# Changing a nanobody's interface with dephospho-CoA kinase

The starting design was a 113-residue nanobody modelled against dephospho-CoA kinase from Thiotrichales.

Target: MLIVGLTGGIGSGKSTAVDAFRVLGIPIIDADKIAKDMVEIGSKALDELAEHFGDDVLTQHGALDRQQLKSLIFKDESALQKVEDILHPRIKKEIEDQIAEATDTSDADYLIVDIPLLVEKNYQEMFDKIIVVDILPEQQIERVKQRDNLSTAQIENILKAQASREERIEHATHILDNSESPDFLQEQIISLHKNFLGLSRPQL

Starting nanobody: DVQLVESGGGLVQPGGSLRLSCAASESNFSNLDMAWYRQGPGEQRELVAVIFSNGITYYADSVKGRFTISRDNAKNMVYLLMSNLRPEDTAVYYCNRGPDGPWGQGTQVTVSS

Backbone model:
């Protein structure tokens, strides 16, 4: 089974590509859901965060207070590193475990890990193939502005926190270009799907 | 309540034809990508055909040229026209929006002489 990572910047249309692969019957591992579940009430990771930072990182209901955590790590590199040391190994382990389970239980030719921070967190070695959903910068800003009702300045700040378009492309084995029509994106997805089926199937 | 209901299955001889129907109750049906899947005895469920919301279609190699997927957005229906049926096409056929369920009961297609 090929292990395929899929990533893209804000407003690139990554979710549209994920939906198309899903309807084609491809198993999808959602790294954002894994990260969210990793810190839910009762998790070991949440307990460790509370032990290190105190109960101030918790809401009155015992859930992670994300705003308070952001405040604690703001301009504090040691605090940020501690949060990463607690979370990153657990998130990575869970992704690996779900890949292993899917490999054992599915006859699919490949699976996709939907992982927005693939480049930023250096996950590249986990994957046989890396798909980057790409869009021209001008279109990216326009789409996010219309979709999310954000100012250009807010969008630019988000973009500065992400890997650059060039960095994502540098790590890509395959690019899905979403700068054209929705039909063109779908045609590329279908073509890539056929390619991966050919790479995974036994020789005749 | 019931979201997707498959019908139109049956017993047919090799070389025969059937048309499967999938009734959806979603008001946003025209925006949904829809697919037919099938599961033979002792097999995992496999993709048969996709019709994207923009009308683009995709077929598994095993059915390409023999099966046709179509949709009627006014009636919230997806169809699978199956021609030149083979014993290997024997399965329960399901329609869905992806592999993760929930799954309906499906419709049984049996191709037998």
């Amino acid at each position: 089974m090929l292990i395929v990572g899929l990533t893209g910047g804000i407003g690139s249309g990554k979710s549209t590509a994920v939906d198309a692969f899903r309807v084609l019957g491809i198993p999808i591992i959602d790294a954002d859901k894994i990260a969210k579940d990793m810190v839910e009430i009762g998790s070991k990771a949440l307990d460790e965060l509370a032990e290190h930072f105190g109960d101030d990182v918790l809401t009155q209901h015992g859930a992670l207070d994300r705003q308070q955590l952001k405040s604690l790590i703001f301009k504090d590199e040691s605090a940020l590193q501690k949060v990463e040391d607690i979370l990153h190994p657990r998130i990575k382990k869970e992704i690996e475990d779900q890949i292993a389970e899917a490999t054992d239980t599915s006859d699919a030719d490949y699976l996709i890990v939907d992982i927005p921070l693939l480049v930023e967190k250096n996950y590249q070695e986990m994957f046989d193939k890396i798909i980057v959903v790409d869009i021209l910068p001008e279109q990216q800003i326009e789409r996010v502005k219309q979709r999310d009702n954000l100012s250009t300045a807010q969008i630019e700040n988000i973009l500065k926190a992400q890997a650059s378009r060039e960095e994502r492309i540098e790590h890509a084995t395959h690019i899905l270009d979403n700068s054209e029509s929705p039909d063109f994106l779908q045609e590329q997805i279908i073509s890539l799907h056929k390619n991966f089926l050919g790479l995974s199937r036994p020789q005749l | 309540d019931v979201q997707l209901v498959e019908s139109g299955g049956g017993l047919v001889q090799p070389g025969g034809s059937l048309r499967l129907s999938c009734a959806a109750s979603e008001s946003n049906f025209s925006n949904l990508d829809m697919a037919w899947y099938r599961q033979g005895p002792g097999e995992q469920r496999e993709l048969v055909a996709v019709i994207f919301s923009n009308g683009i279609t995709y077929y598994a190699d095993s059915v390409k040229g023999r099966f046709t997927i179509s949709r009627d957005n006014a009636k919230n229906m997806v169809y699978l026209l199956m021609s030149n049926l083979r014993p290997e096409d024997t399965a329960v056929y399901y329609c869905n929006r992806g592999p993760d369920g929930p799954w309906g009961q499906g419709t049984q297609v049996t191709v037998s002489s």

Every structure and binding change here came from computer prediction, with nothing measured at the bench. Numbering is sequential along each chain, not by an antibody scheme.

The nanobody sat across two helical stretches of the kinase. Its Leu47, Val50, Phe52 and Tyr58 covered a hydrophobic patch formed by target Ala20, Val23, Leu24 and Ile190. Binder Tyr37 hydrogen-bonded to the backbone of target Val23, and binder Asn54 to target Asp183, while CDR3 reached target Arg22 and Gly25. Each mutant was built on, and compared with, the best design so far, called the template.

## Isoleucine in place of Tyr58

Isoleucine at this CDR2 position greatly reduced predicted binding. The tyrosine had lain against target Leu24, Ile190, His193 and Lys194 and hydrogen-bonded to His193. The mutant could not be placed reliably, perhaps because a short, branched side chain cannot span that surface.

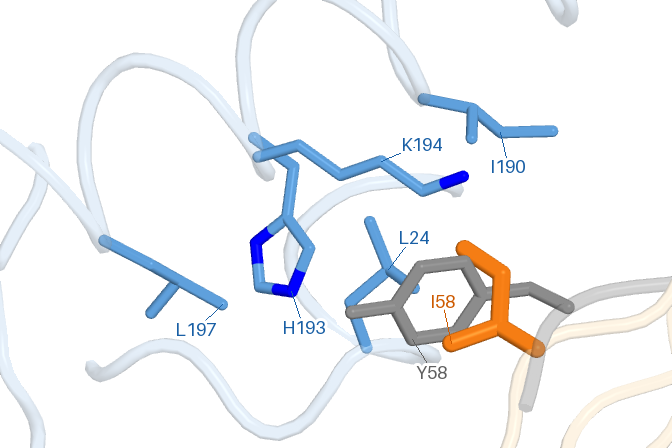
Isoleucine (orange) in place of Tyr58 (gray), with target residues in blue, including Leu24, Ile190, His193 and Lys194. Here and below, any dashes link polar atoms that lie close in one sampled model; some don't hold up in repeat predictions, and the text doesn't count them.

## Phenylalanine in place of Tyr58

With phenylalanine, predicted binding was essentially unchanged. The ring kept the same packing partners without the hydrogen bond to target His193, suggesting that the hydroxyl was dispensable. The template kept tyrosine.

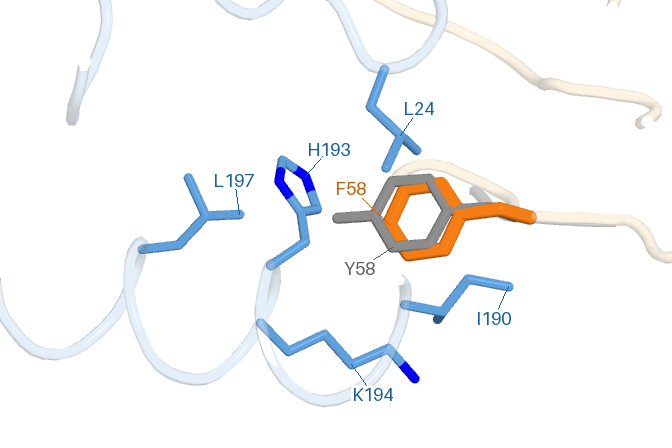
Phenylalanine in place of Tyr58, beside target Leu24, Ile190, His193 and Lys194.

## Glutamate in place of Thr57

Glutamate here in CDR2 made no real difference to predicted binding and was not kept. Threonine had only grazed target Ile190, and the new acid found no lasting partner.

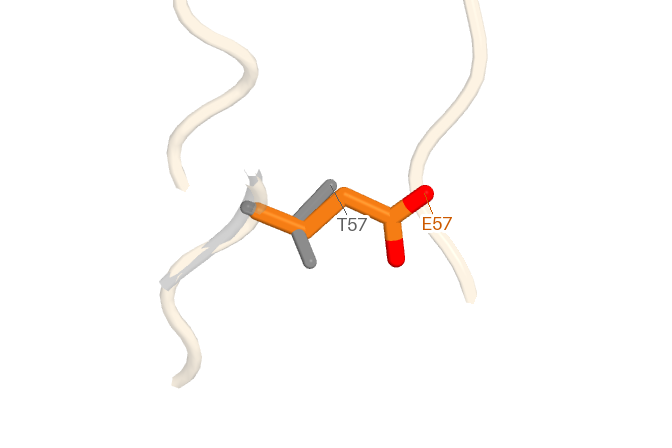
Glutamate in place of Thr57, with no target residue near enough to show.

## Isoleucine in place of Ala35

This CDR1 change was expected to reduce affinity. Alanine had just brushed target Val23, and the mutant's position on the target was uncertain. There may have been too little room for a branched side chain.

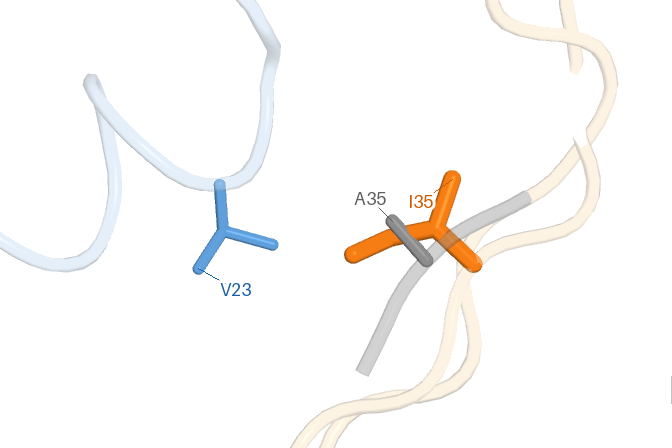
Isoleucine in place of Ala35, near target Val23.

## Leucine in place of Met34

Leucine next door gave a predicted gain, and this mutant became the template. Both residues made only glancing contact with target Val23, so contacts did not explain it. This position usually faces a nanobody's core, so the effect may have been indirect.

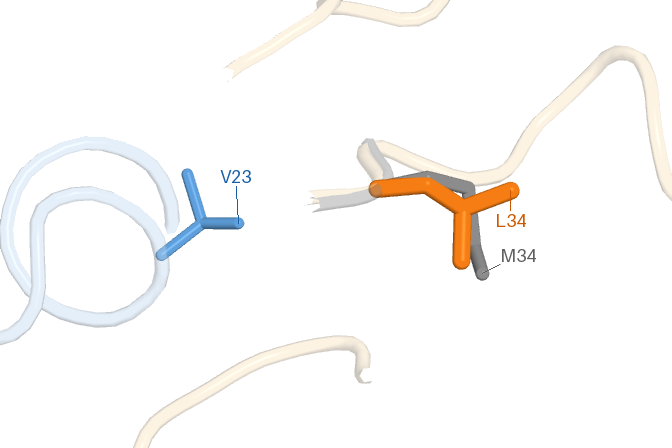
Leucine in place of Met34, near target Val23.

## Leucine in place of Phe52

Leucine at this CDR2 site brought a large predicted loss. Phenylalanine had bridged both helical stretches, touching target Ala20, Val23, Leu24, Gln186 and Ile190. No dependable binding arrangement emerged for the mutant, suggesting that hydrophobicity alone was insufficient.

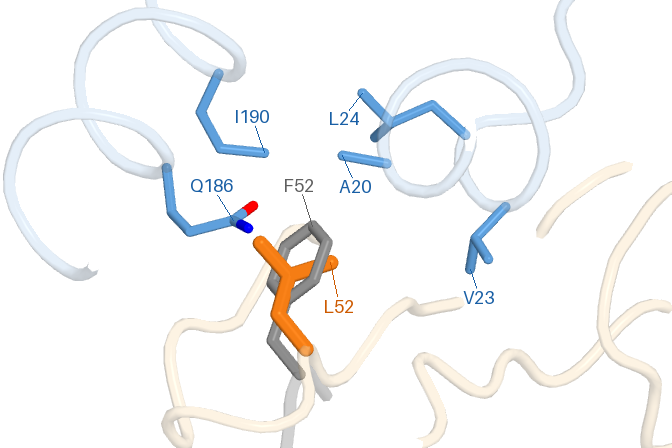
Leucine in place of Phe52, among target Ala20, Val23, Leu24, Gln186 and Ile190.

## Lysine in place of Tyr58

Predicted binding fell sharply with lysine, and the complex could not be modelled with confidence. The change removed the ring from target Leu24 and Ile190, and may also have brought a positive charge near target Lys194.

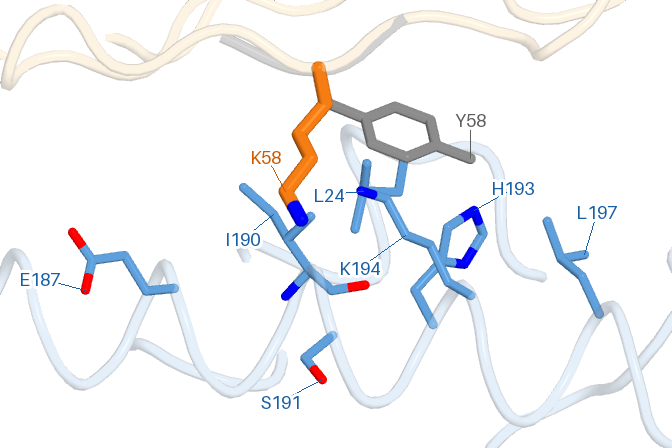
Lysine in place of Tyr58, overlaid on the template's pose near target Leu24, Ile190, His193 and Lys194.

## Lysine in place of Ile56

Lysine here in CDR2 was expected to reduce affinity greatly. Isoleucine had rested against target Asp183, which might seem to invite a positive charge, but the mutant had no well-defined placement. Compact nonpolar packing probably mattered more than a possible salt bridge.

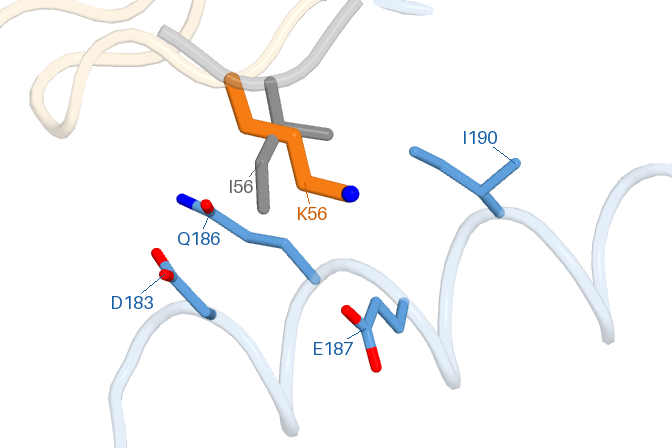
Lysine in place of Ile56, near target Asp183, Gln186, Glu187 and Ile190.

## Asparagine in place of Phe52

Asparagine greatly reduced predicted binding and left the docking uncertain. A small polar amide was presumably a poor substitute for the ring covering target Val23, Leu24 and Ile190.

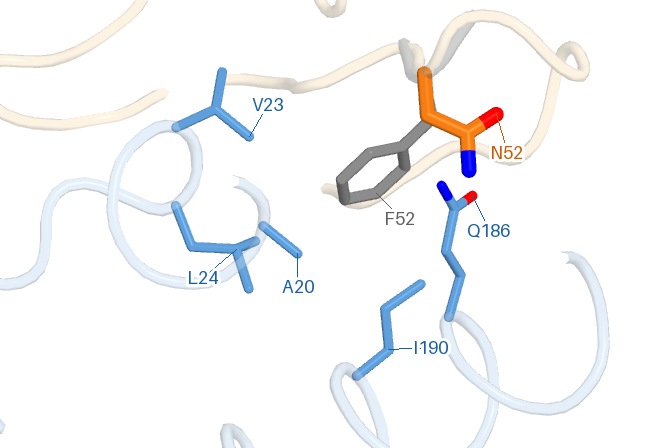
Asparagine in place of Phe52, overlaid on the template's pose near target Val23, Leu24 and Ile190.

## Tryptophan in place of Phe52

The predicted loss with tryptophan was large, again without a trustworthy pose. Since smaller and larger replacements both fared badly, the space between the target's helices seemed to fit phenylalanine's particular shape.

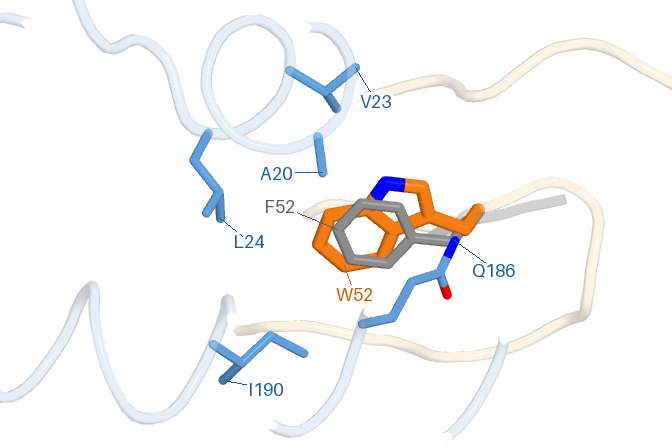
Tryptophan in place of Phe52, among target Ala20, Val23, Leu24, Gln186 and Ile190.

## Leucine in place of Pro99

Leucine in CDR3 improved predicted binding and joined Leu34 in the template. Proline had touched target Arg22 and Gly25, whereas leucine touched only Gly25. The contacts offered no clear explanation, though removing proline's backbone constraint may have helped the loop settle.

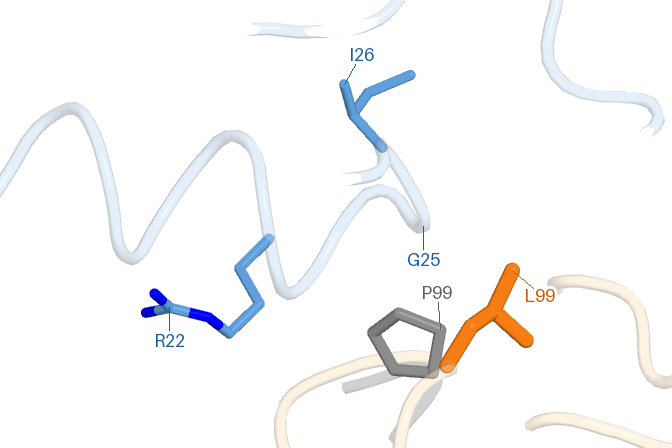
Leucine in place of Pro99, near target Arg22, Gly25 and Ile26.

## Tyrosine in place of Gly101

Tyrosine at this CDR3 position left predicted binding about level, so glycine stayed. The ring leaned on target Arg22, where glycine had made no persistent contact, but that extra packing apparently added little.

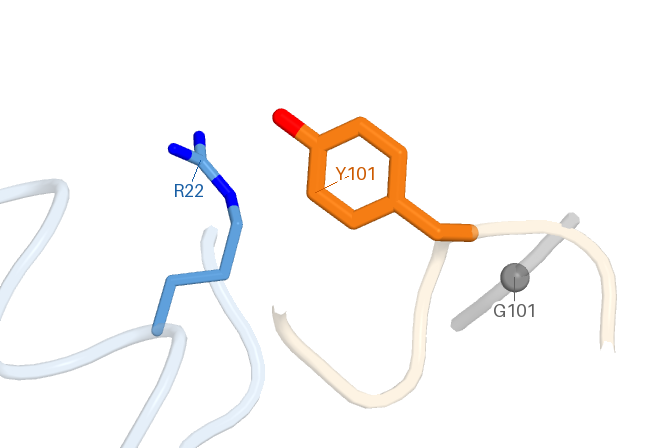
Tyrosine in place of Gly101, beside target Arg22.

## Asparagine in place of Asp33

This CDR1 change was expected to enhance affinity and was carried into the template. Both side chains packed against target Val23. Asparagine plausibly kept the fit while removing a negative charge beside a hydrophobic patch and near target Asp19.

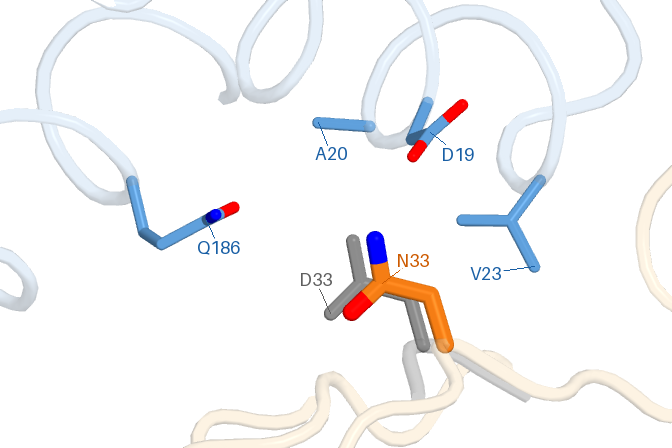
Asparagine in place of Asp33, near target Asp19, Ala20, Val23 and Gln186.

## Aspartate in place of Gly98

Predicted binding held steady with aspartate in CDR3, and the change was not adopted. Glycine had skimmed target Arg22 and Val23, while aspartate packed against Arg22 and formed a salt bridge with it. Exposed charge pairs often barely repay the cost of shedding water.

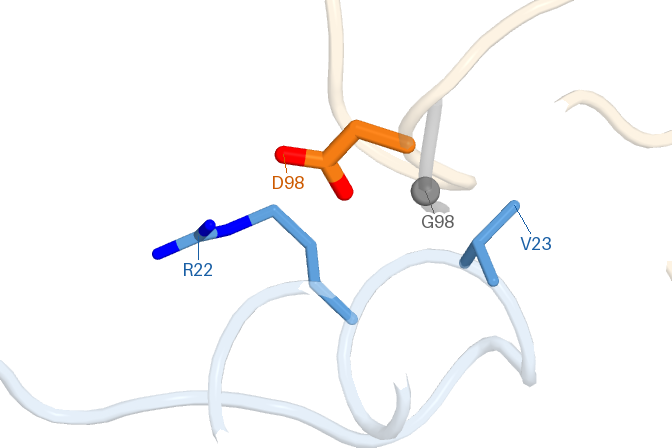
Aspartate in place of Gly98, near target Arg22 and Val23.

## Isoleucine in place of Asn33

Isoleucine reduced predicted binding. It reached target Ala20 as well as Val23, but binder Phe52 lost contact with both, as though crowded out. Elsewhere, binder Ser53 and Asn54 gained hydrogen bonds to target Gln186, and Asn54 replaced binder Ile56 in packing against target Asp183. These additions apparently did not compensate.

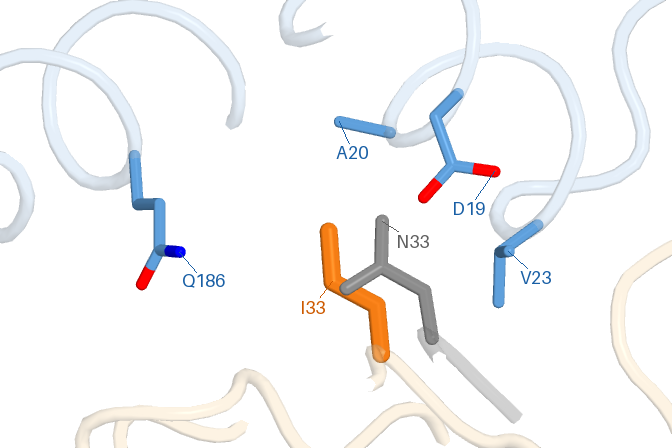
Isoleucine in place of Asn33, near target Asp19, Ala20, Val23 and Gln186.

## Glycine in place of Asn33

Glycine produced a predicted loss. Packing against target Val23 dwindled to a faint touch, although framework Gln44 gained packing and a hydrogen bond with target Asp107. Position 33 seemed to need a side chain that reached Val23 without displacing Phe52, so asparagine stayed.

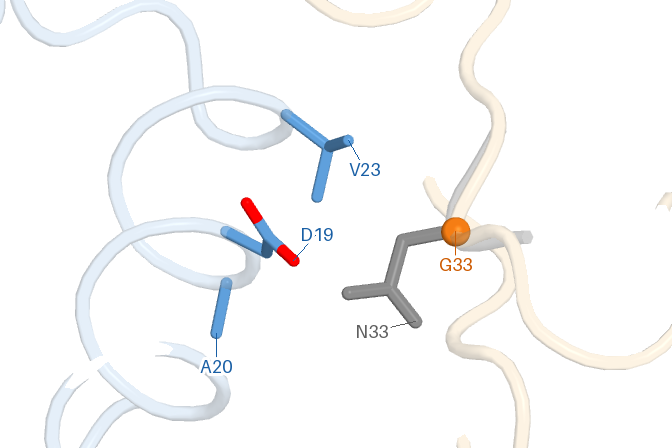
Glycine in place of Asn33, near target Asp19, Ala20 and Val23.

## Tryptophan in place of Tyr58

With tryptophan, predicted binding was greatly reduced. It retained contact with target Leu24 but lost tyrosine's packing against Ile190, His193 and Lys194. The larger ring system probably could not lie along that helix in the same way.

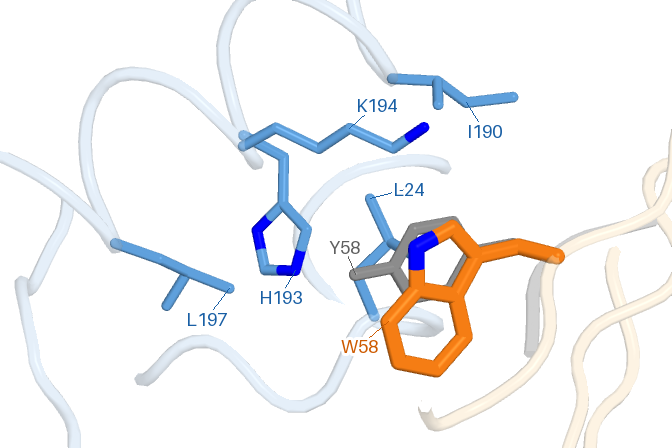
Tryptophan in place of Tyr58, near target Leu24, Ile190, His193 and Lys194.

## Leucine in place of Ile56

Leucine left predicted binding effectively unchanged, and the template kept isoleucine. By then Ile56 touched target Asp183 and Gln186, while leucine touched only Gln186. Binder Asn54 picked up packing against Asp183, and binder Tyr58 regained a hydrogen bond to target His193, perhaps evening things out.

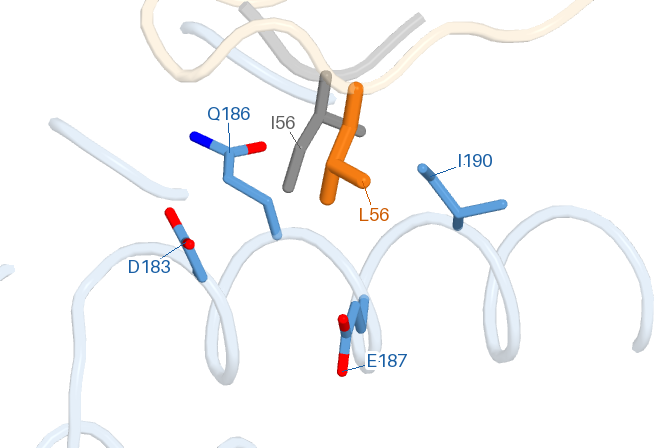
Leucine in place of Ile56, near target Asp183, Gln186, Glu187 and Ile190.

## The resulting design and what the target favors

The best design carried asparagine in place of Asp33, leucine in place of Met34 and leucine in place of Pro99. Its predicted binding was greatly improved over the start, and its interface was modelled with confidence.

Final nanobody: DVQLVESGGGLVQPGGSLRLSCAASESNFSNLNLAWYRQGPGEQRELVAVIFSNGITYYADSVKGRFTISRDNAKNMVYLLMSNLRPEDTAVYYCNRGLDGPWGQGTQVTVSS

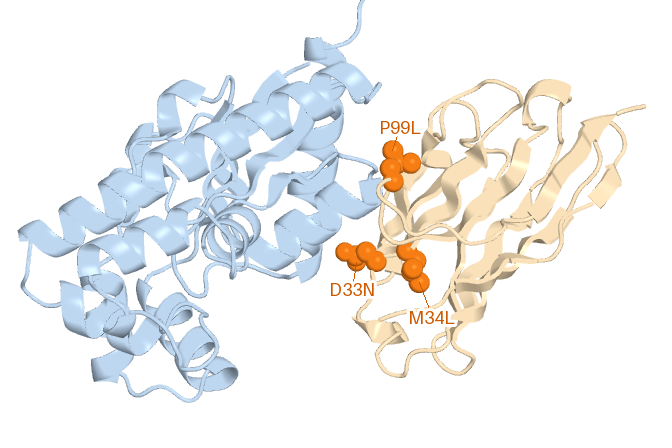
The final complex, with the target in pale blue, the binder in pale orange and the changed side chains as orange spheres.

The predictions favored close-fitting aromatic coverage of target Val23, Leu24 and Ile190: phenylalanine at binder position 52, and tyrosine or phenylalanine at 58. Smaller side chains, lysine at 58 and tryptophan at either site were costly. Binder Tyr37, Leu47, Val50 and Asn54 also supported the interface, but were never varied.

Around that centre, the predictions favored neutral asparagine at binder position 33, leucine at 34 and 99, small alanine at 35, and isoleucine or leucine rather than lysine at 56. New contacts with target Arg22 brought no predicted gain. The main thing to avoid was any change that removed or crowded the rings at 52 and 58.